# Fitting a nanobody to a helical surface of ABC-three component system middle component 6

How can a binder cover exposed hydrocarbon without stranding the polar groups beside it? The helical site considered here mixes leucine, isoleucine, methionine and aromatic rings with serine, lysine and backbone groups, which need partners once water is displaced. It belongs to ABC-three component system middle component 6 from Acinetobacter, and the sequence may represent one domain of that protein. All structures and binding outcomes below are computational estimates, and none has been measured.

Target sequence: MLILTERNPETSLYYLGSEILKILSEQDGDLYLSEIYKLISKKNIIGLNRVILSLDWLFMIGLVEESEQGKITLCT

Starting nanobody (VHH): QVKLQQSGGGLVQPGGSLRLSCAASESIKSPSAMGWYRQAPGNQRELVATISSNGKPYYADSVKGRFTISRDNAKNTVYLQMNNLEPGDTAVYYCNLILLDSSLDLLGYWGQGTQVTVSS

Structure prediction before any mutation:
């Protein structure tokens, strides 16, 4: 059996947070919550409440912020 | 490979103050946040306070106005000043580092925990 090295978060919050950040990075801009949910739902079976919780956490730790137009953007 | 060294904590009377410190073993250049979670016996671990690499703090409602988080980038250290302590603040406090690697994967690191006891 081959053992693959993985860089996954140990919890779903880390994983979902990483997926949100990748979406924001790939879109090269700001997104509304509805747009993030639409994009993340293409790859994941996930409820809106879980996406909101993950975004709140990303906001609390300072990795995302609200732009002037009420969109969500990366804090890099 | 990042290691977090916690210090501070101990026993204090209600109304007293304590200061917690958490030093990272190396300079963190990636976007990151450091802070504390706490866990009392029989409870889930809860967020207490965080401060981002940009210096933006966040506090749980239960500690707002009493706790202050700060960061000394030269020492790679964050501090939690805890004032007006209450018996409900009794818990093991865990330092936490969340960083975003070059692959946009979130990585988490934890300190070993520091007991804070507020005795009546």
């Amino acid at each position: 059996m081959l053992i693959l090295t993985e860089r996954n978060p140990e919890t779903s919050l880390y994983y979902l947070g990483s997926e949100i950040l990748k979406i924001l990075s790939e879109q090269d801009g700001d997104l509304y919550l509805s747009e993030i949910y639409k994009l993340i739902s293409k790859k994941n079976i996930i409820g809106l409440n879980r996406v909101i919780l993950s975004l709140d956490w990303l906001f609390m730790i300072g990795l995302v912020e609200e732009s002037e137009q009420g969109k969500i953007t990366l804090c890099t | 490979q990042v290691k977090l060294q916690q210090s501070g904590g101990g026993l204090v009377q209600p109304g007293g103050s304590l200061r917690l410190s958490c030093a990272a073993s190396e300079s963190i250049k990636s976007p990151s946040a450091m802070g504390w979670y706490r866990q009392a016996p029989g409870n889930q671990r809860e967020l207490v306070a965080t401060i981002s690499s940009n210096g933006k703090p966040y506090y749980a409602d239960s500690v707002k106005g009493r706790f202050t988080i700060s960061r000394d980038n030269a020492k790679n250290t964050v501090y939690l000043q805890m004032n007006n302590l209450e018996p409900g603040d009794t818990a093991v406090y865990y330092c936490n580092l969340i960083l975003l690697d070059s692959s946009l994967d979130l990585l988490g690191y934890w300190g070993q925990g520091t007991q804070v006891t507020v005795s009546s």

Numbering runs sequentially along each chain, without an antibody scheme. Initially, the binder's CDR1 and CDR2 meet the target's Met60 and Ile61, while CDR3 lies across the target's Tyr14, Gly17, Ser18, Leu21, Lys22, Trp57 and Ile61. Every edit is to the binder. Each mutant is made from and compared with the reference, meaning the best design so far.

## The target's Ile61 and the neighboring helix

Can A33S/D105N/L107Y be regarded as beneficial for engaging the target? Yes, it is predicted to be, and this mutant becomes the reference. In CDR1, Ser33 keeps alanine's contact with the target's Ile61 and adds a hydrogen bond to its backbone. In CDR3, Asn105 replaces a salt bridge to the target's Lys22 with a hydrogen bond, while Tyr107, like the leucine before it, only grazes the target's Tyr14. The pose shifts, bringing the binder's Thr50 against the target's Ile61 and letting the backbone of its Leu104 bond to the target's Ser18. The added hydrogen bonds may help, but no edit is tested alone.

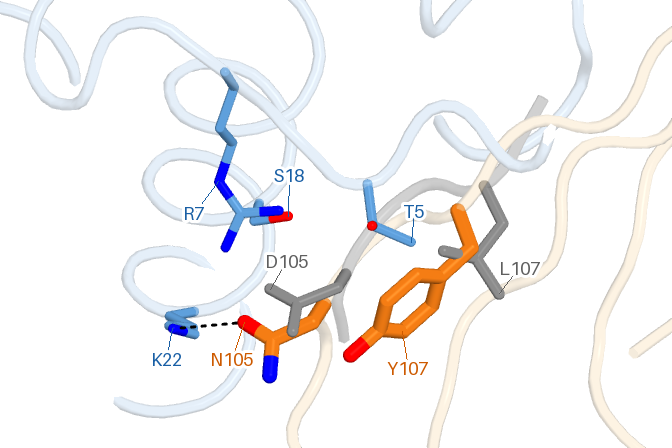
D105N/L107Y near the target's Thr5, Arg7, Ser18 and Lys22, with old side chains gray, new ones orange and target residues blue. Throughout, dashed lines are the polar contacts of just the one model drawn; the discussion ignores those that don't recur across predictions.

Is S33M/I98V worth making? Probably not, as binding is predicted to fall. Met33 still touches the target's Ile61 but has no hydroxyl for the backbone bond. In CDR3, Ile98 spans the target's Tyr14, Trp57 and Ile61, whereas the shorter valine reaches only Trp57 here. The binder's Leu100 also leaves the target's Leu21. A new hydrogen bond from the binder's Asn96 to the target's Tyr14 apparently cannot compensate.

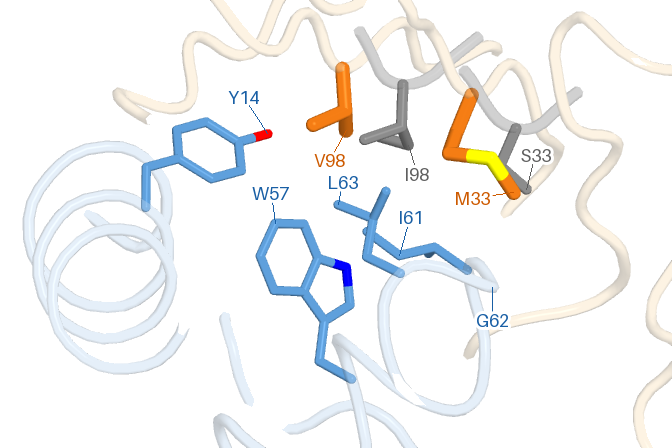
S33M/I98V beside the target's Tyr14, Trp57, Ile61 and Leu63.

Is binding impaired by S103D/L106T/Y109F? Yes, severely, according to the prediction. Leu106 of CDR3 lies against the target's Gly17, Leu21 and Trp57. Threonine gives up that packing and forms extra hydrogen bonds to the target's Ser18 and Tyr14 backbone. This looks a poor exchange, since such bonds largely replace ones already made with water. The backbone of the binder's Leu104 also loses its bond to the target's Ser18. Positions 103 and 109 make little or no contact either way.

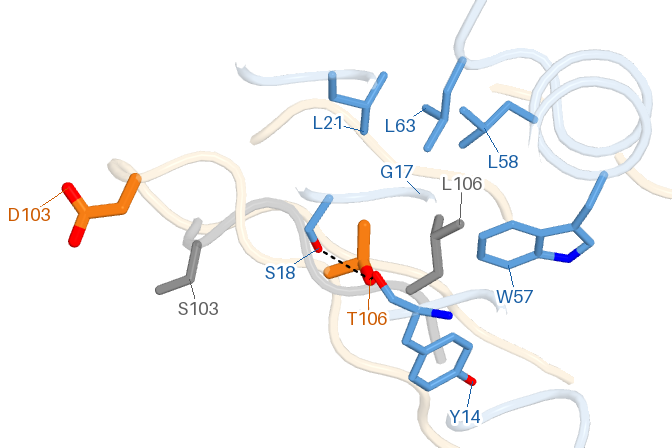
S103D/L106T with the target's Tyr14, Gly17, Ser18, Leu21 and Trp57.

Can S33Q/K56D/Y109M be considered helpful? No, it is predicted to be highly detrimental, and no reliable pose emerges. Glutamine may be too long for the place Ser33 occupies against the target's Ile61. In CDR2, Lys56 forms a salt bridge with the target's Glu65, so aspartate could turn attraction into repulsion. Tyr109 has no lasting contact to lose.

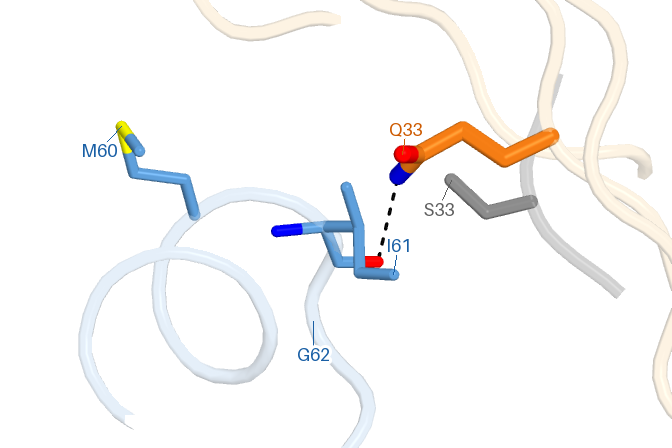
S33Q beside the target's Met60, Ile61 and Gly62.

Would S33E/S52H be worthwhile? Probably not: predicted binding drops sharply, and the binder cannot be placed with confidence. Glutamate replaces the hydroxyl of Ser33 with a charge beside the target's nonpolar Ile61. Histidine puts a ring where Ser52 of CDR2 only brushes the target's Ile61 and Gly62. Crowding or a buried charge could be responsible.

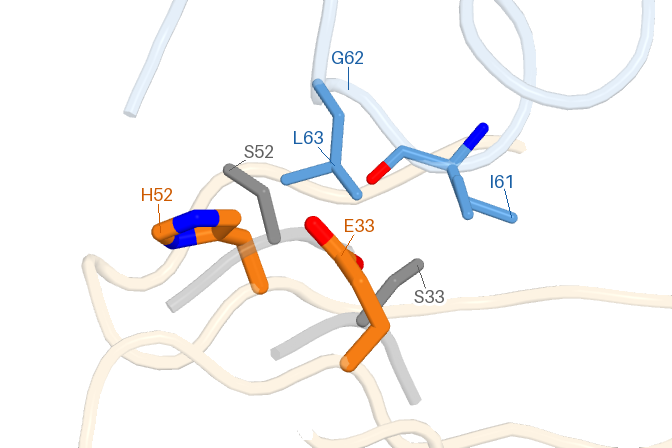
S33E/S52H near the target's Ile61, Gly62 and Leu63.

## Around the target's Leu21, Trp57 and Met60

Does S33A/S103D/L104Y impair binding? No, predicted binding is roughly preserved, and the reference stays. Ala33 still contacts the target's Ile61, without the hydrogen bond. In CDR3, Tyr104 loses leucine's backbone bond to the target's Ser18 but spreads from Lys22 onto the target's Leu21 and Ser25. Asp103, like serine, hardly meets the target's Lys22. Either these changes matter little, or broader packing offsets the missing bonds.

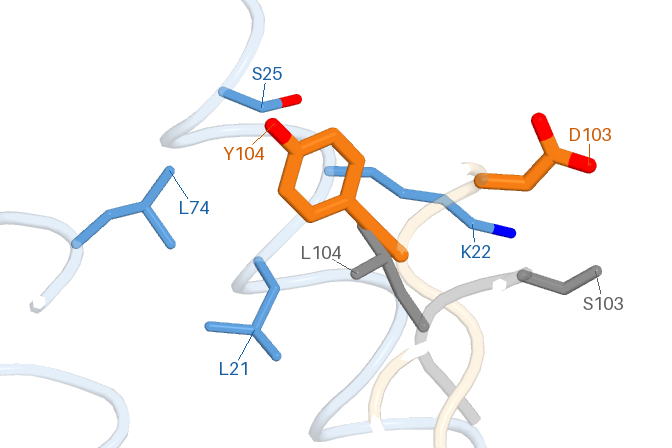
S103D/L104Y with the target's Leu21, Lys22 and Ser25.

Can S33K/Y58A/G108E be regarded as an improvement? No, a large loss of binding is predicted, with no dependable pose. Lysine puts a long, charged chain where Ser33 meets the target's Ile61. Alanine removes the CDR2 ring that rests on the target's Met60. Glutamate adds bulk and charge where Gly108 of CDR3 skims the target's Leu4 and Tyr14. Any of these could be costly.

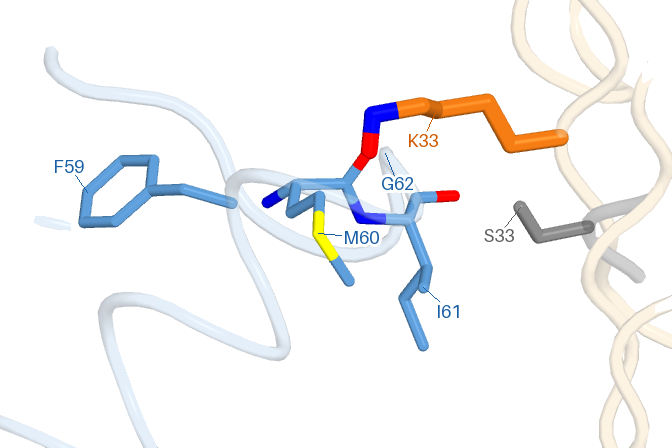
S33K beside the target's Phe59, Met60, Ile61 and Gly62.

Is I98N/N105R/Y109T worth adopting? Probably not, since weaker binding is expected. Asn98 keeps isoleucine's contacts with the target's Tyr14, Trp57 and Ile61 and adds a hydrogen bond to Tyr14, but an amide may be costly to bury there. Arg105 loses the hydrogen bond to the like-charged target Lys22 and only grazes the target's Ser18, which also loses its bond to the binder's Leu104. Position 109 remains out of steady contact.

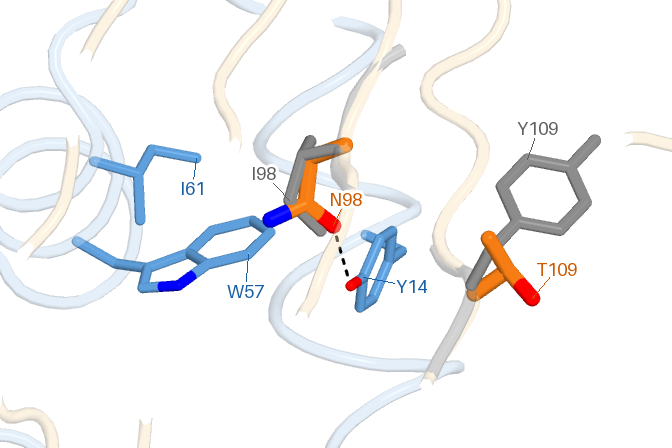
I98N/Y109T with the target's Tyr14, Trp57 and Ile61, the old binder superimposed on the new pose.

Is binding harmed by T50N/L104G/L106F? Yes, the predicted harm is large. In CDR2, Asn50 moves threonine's hydrogen bond from the backbone of the target's Met60 to that of Ile61. Gly104 gives up leucine's packing on the target's Lys22 and its bond to Ser18. Phe106 contacts the target's Tyr14, Ser18 and Leu21 but loses Gly17, Trp57 and the backbone bond to Ser18. The pose shifts, and the binder's Ile98 leaves the target's Ile61. A flat ring may fit poorly where a branched leucine sits.

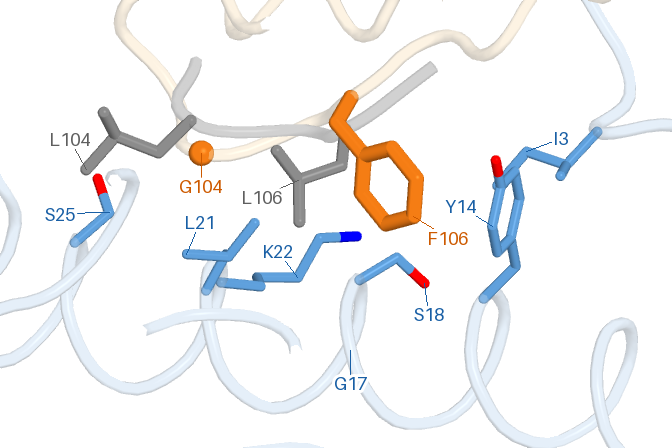
L104G/L106F with the target's Tyr14, Gly17, Ser18, Leu21 and Lys22, the old binder superimposed on the new pose.

## The target's Leu63 and the patch around Tyr14

Can S32P/S53R/S103Q be counted as beneficial? Yes, predicted binding improves, and this mutant becomes the reference. In CDR1, Pro32 reaches the target's Leu63, where serine has no steady contact, and its ring may also stiffen the loop. Arg53 in CDR2 finds no steady partner, and Gln103 stays at the fringe of the target's Lys22. As the pose shifts, the binder's Leu104 replaces Leu100 against the target's Leu21, while the Ser33 hydrogen bond and Thr50 packing with the target's Ile61 disappear. These mixed changes only partly explain the result.

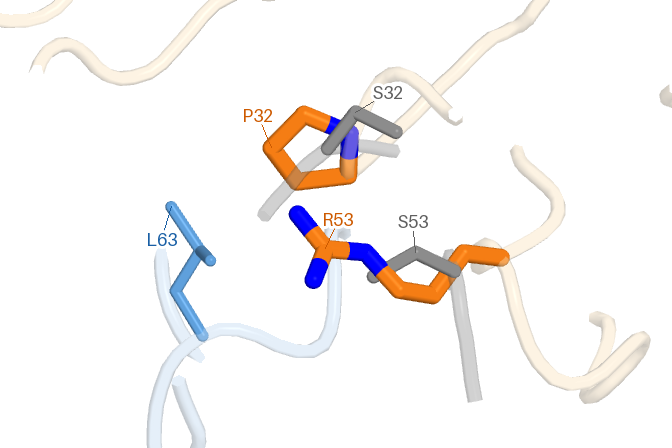
S32P/S53R with the target's Leu63.

Is there a case for Y58M/Q103D/G108M? Probably not, as binding is predicted to fall steeply. Met58 still touches the target's Met60 but lacks tyrosine's broad, rigid face. Met108 packs against the target's Tyr14 and Trp57, while the binder's Ile98 loses Tyr14, suggesting that the two compete for space. Asp103 remains peripheral, and the binder's Leu100 regains the target's Leu21. New contacts alone do not guarantee a better fit.

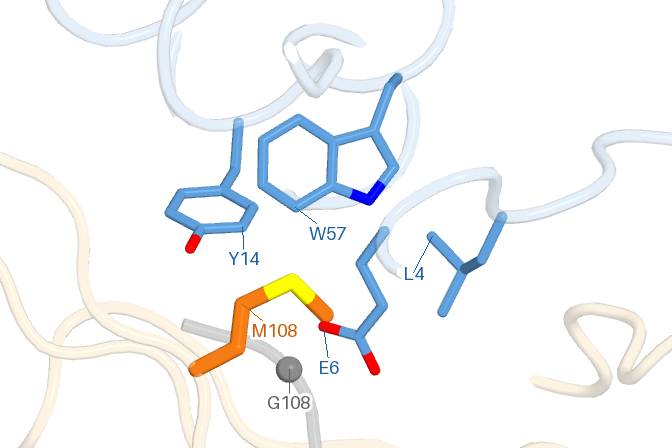
G108M beside the target's Leu4, Glu6, Tyr14 and Trp57.

Is binding weakened by R53S/I98V/Q103S? No, it is predicted to stay about level, so the reference is retained. Val98 keeps the target's Tyr14 but loses Trp57, and the binder's Trp110 picks up the target's Leu4. Positions 53 and 103 return to serine with little or no contact, as before. This points to Pro32 as the source of the earlier predicted gain, although the accompanying valine leaves that uncertain.

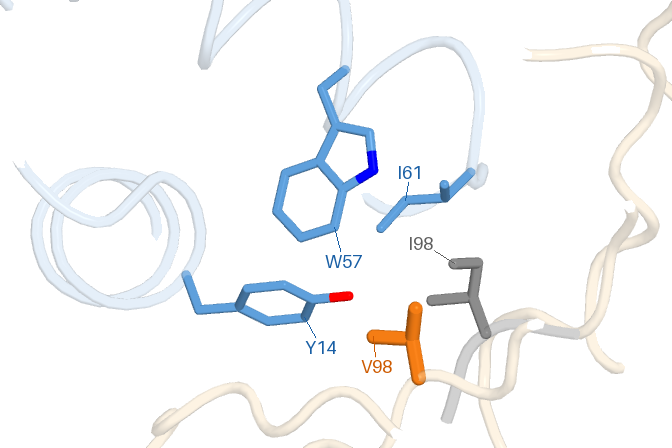
I98V with the target's Tyr14, Trp57 and Ile61.

Can T50R/N96K/Y107T be regarded as favorable? No, it is computed to be strongly detrimental, and no credible pose is found. Arginine replaces the compact Thr50, which bonds to the backbone of the target's Met60. Asn96 and Tyr107 of CDR3 both only skim the target's Tyr14. Placing two long, positive side chains near a largely nonpolar surface is a plausible cause.

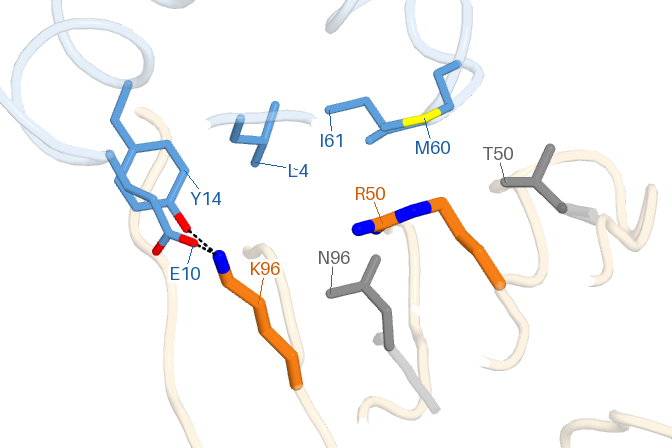
T50R/N96K near the target's Tyr14, Met60 and Ile61.

## From the target's Lys22 across to Met60

Is N105G/L106T worth pursuing? Probably not: a major fall in binding is predicted, and the pose becomes uncertain. Glycine removes the amide that bonds to the target's Lys22 and may loosen CDR3. Threonine shortens the leucine that covers the target's Tyr14, Gly17, Leu21 and Trp57. Both mutants containing Thr106 fare very poorly, which casts suspicion on that edit without isolating it.

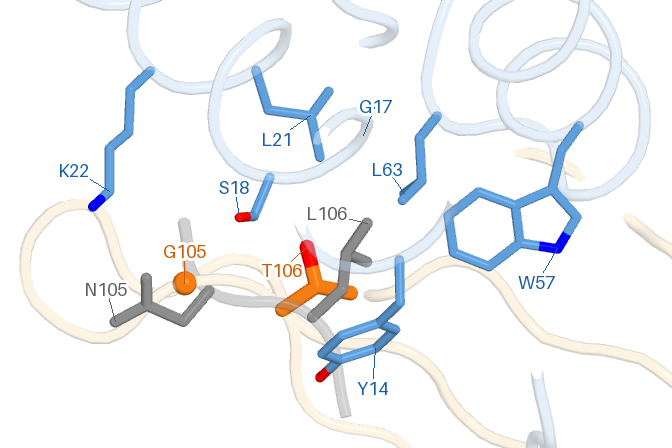
N105G/L106T with the target's Tyr14, Gly17, Leu21, Lys22 and Trp57.

Does Y58D/L104T compromise binding? Yes, it is expected to do so badly. Asp58 scarcely reaches the target's Met60, replacing aromatic cover with a charge. Thr104 retains leucine's contacts with the target's Leu21 and Lys22, though it offers less hydrocarbon. The binder's Ser33 and Thr50 even recover their lost interactions with the target's Ile61. Removal of the ring therefore seems the likelier cause.

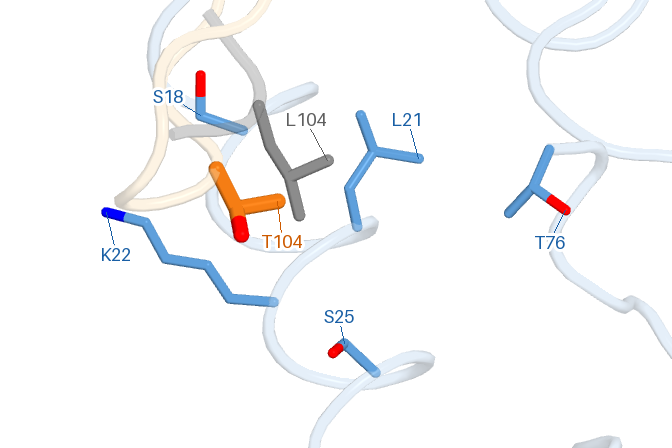
L104T beside the target's Ser18, Leu21, Lys22 and Ser25.

Can S33V/N96W/Y107D be called beneficial? No, it is predicted to be about neutral, and the reference stands. Val33 contacts the target's Leu63 as well as Ile61. Trp96 goes from asparagine's glancing contact to a hydrogen bond with the target's Tyr14 and packing on Trp57 and Ile61. The binder's Thr50 also regains the target's Ile61. However, Pro32 leaves the target's Leu63, and Asp107 loses tyrosine's slight touch on the target's Tyr14. Gains and losses may cancel.

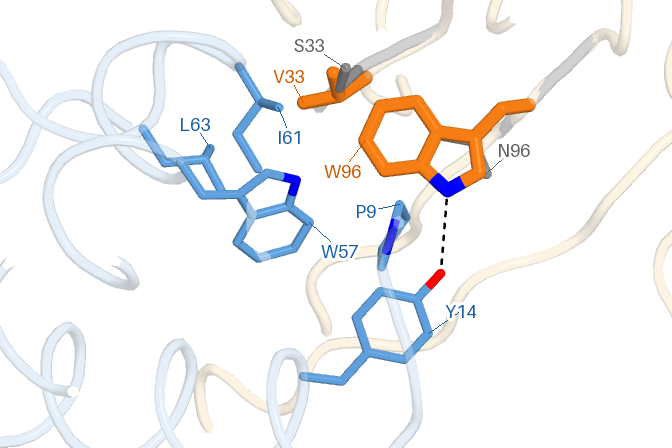
S33V/N96W with the target's Tyr14, Trp57, Ile61 and Leu63, the old binder superimposed on the new pose.

Would I98N/Y107W/G108L be worth it? Probably not, for much weaker binding is predicted. Asn98 loses isoleucine's packing on the target's Tyr14 and Trp57, and Leu108 takes over both contacts. Trp107 finds no lasting partner. The pose shifts, with the binder's Leu106 reaching the target's Leu63. As with methionine, bulk at position 108 may displace position 98, here compounded by a polar replacement.

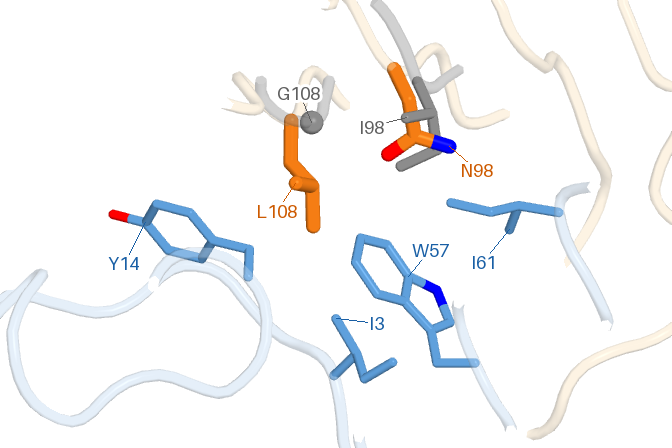
I98N/G108L near the target's Ile3, Tyr14, Trp57 and Ile61.

Is binding impaired by T50W/I98V? Not at all: it is predicted to be enhanced, and this mutant becomes the reference. Trp50 trades threonine's backbone hydrogen bond for packing across the target's Met60 and Ile61. Val98 keeps the target's Tyr14 and Trp57 and adds Ile61. The binder's Ser33 and the backbone of its Arg53 now bond to the backbone of the target's Ile61, and Arg53 replaces Pro32 against the target's Leu63. Since neither earlier mutant with Val98 improves, the broad indole seems the likelier contributor, though the edits may cooperate.

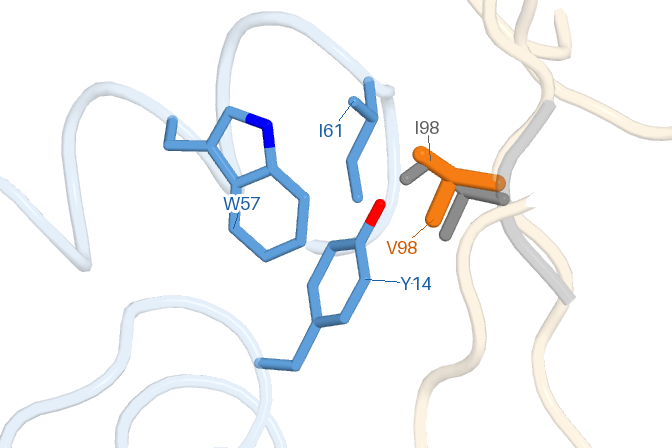
I98V against the target's Tyr14, Trp57 and Ile61.

## The assembled interface

This last mutant is the best design overall. It carries S32P/A33S/T50W/S53R/I98V/S103Q/D105N/L107Y, has a confidently modelled interface and is predicted to bind far better than the starting nanobody.

Final sequence: QVKLQQSGGGLVQPGGSLRLSCAASESIKSPPSMGWYRQAPGNQRELVAWISRNGKPYYADSVKGRFTISRDNAKNTVYLQMNNLEPGDTAVYYCNLVLLDSQLNLYGYWGQGTQVTVSS

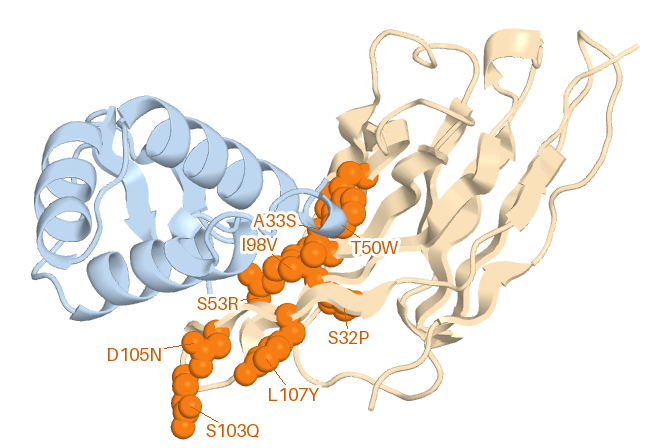
The whole final complex, with the target pale blue, the binder pale orange and side chains that differ from the start as orange spheres.

What does this target want from a binder? Because edits come in groups, each preference is an inference. Around the target's Met60 and Ile61, the predictions favor aromatic cover from the binder's Trp50 and Tyr58, supported by Ser52 and framework Leu47. They favor a compact residue at binder position 33: serine can bond to the target's backbone, and alanine and valine appear tolerated. In the final model, the binder's Arg53 extends this region to the target's Leu63 and Cys75 backbone.

In CDR3, the predictions favor leucine at 106, lying over the target's Tyr14, Gly17, Leu21 and Trp57 with its backbone bonded to Ser18. Binder position 98 suits valine or isoleucine, position 104 suits leucine or perhaps tyrosine, and Leu100 bridges the target's Leu21 and Leu63. At 105, a neutral asparagine appears sufficient to partner the target's Lys22.

The predictions argue against long or charged side chains at binder position 33, asparagine or arginine at 50, loss of the ring at 58, asparagine at 98, threonine or phenylalanine at 106, and bulk in place of Gly108. Overall, they favor well-fitted nonpolar packing, with hydrogen bonds added where that packing stays intact.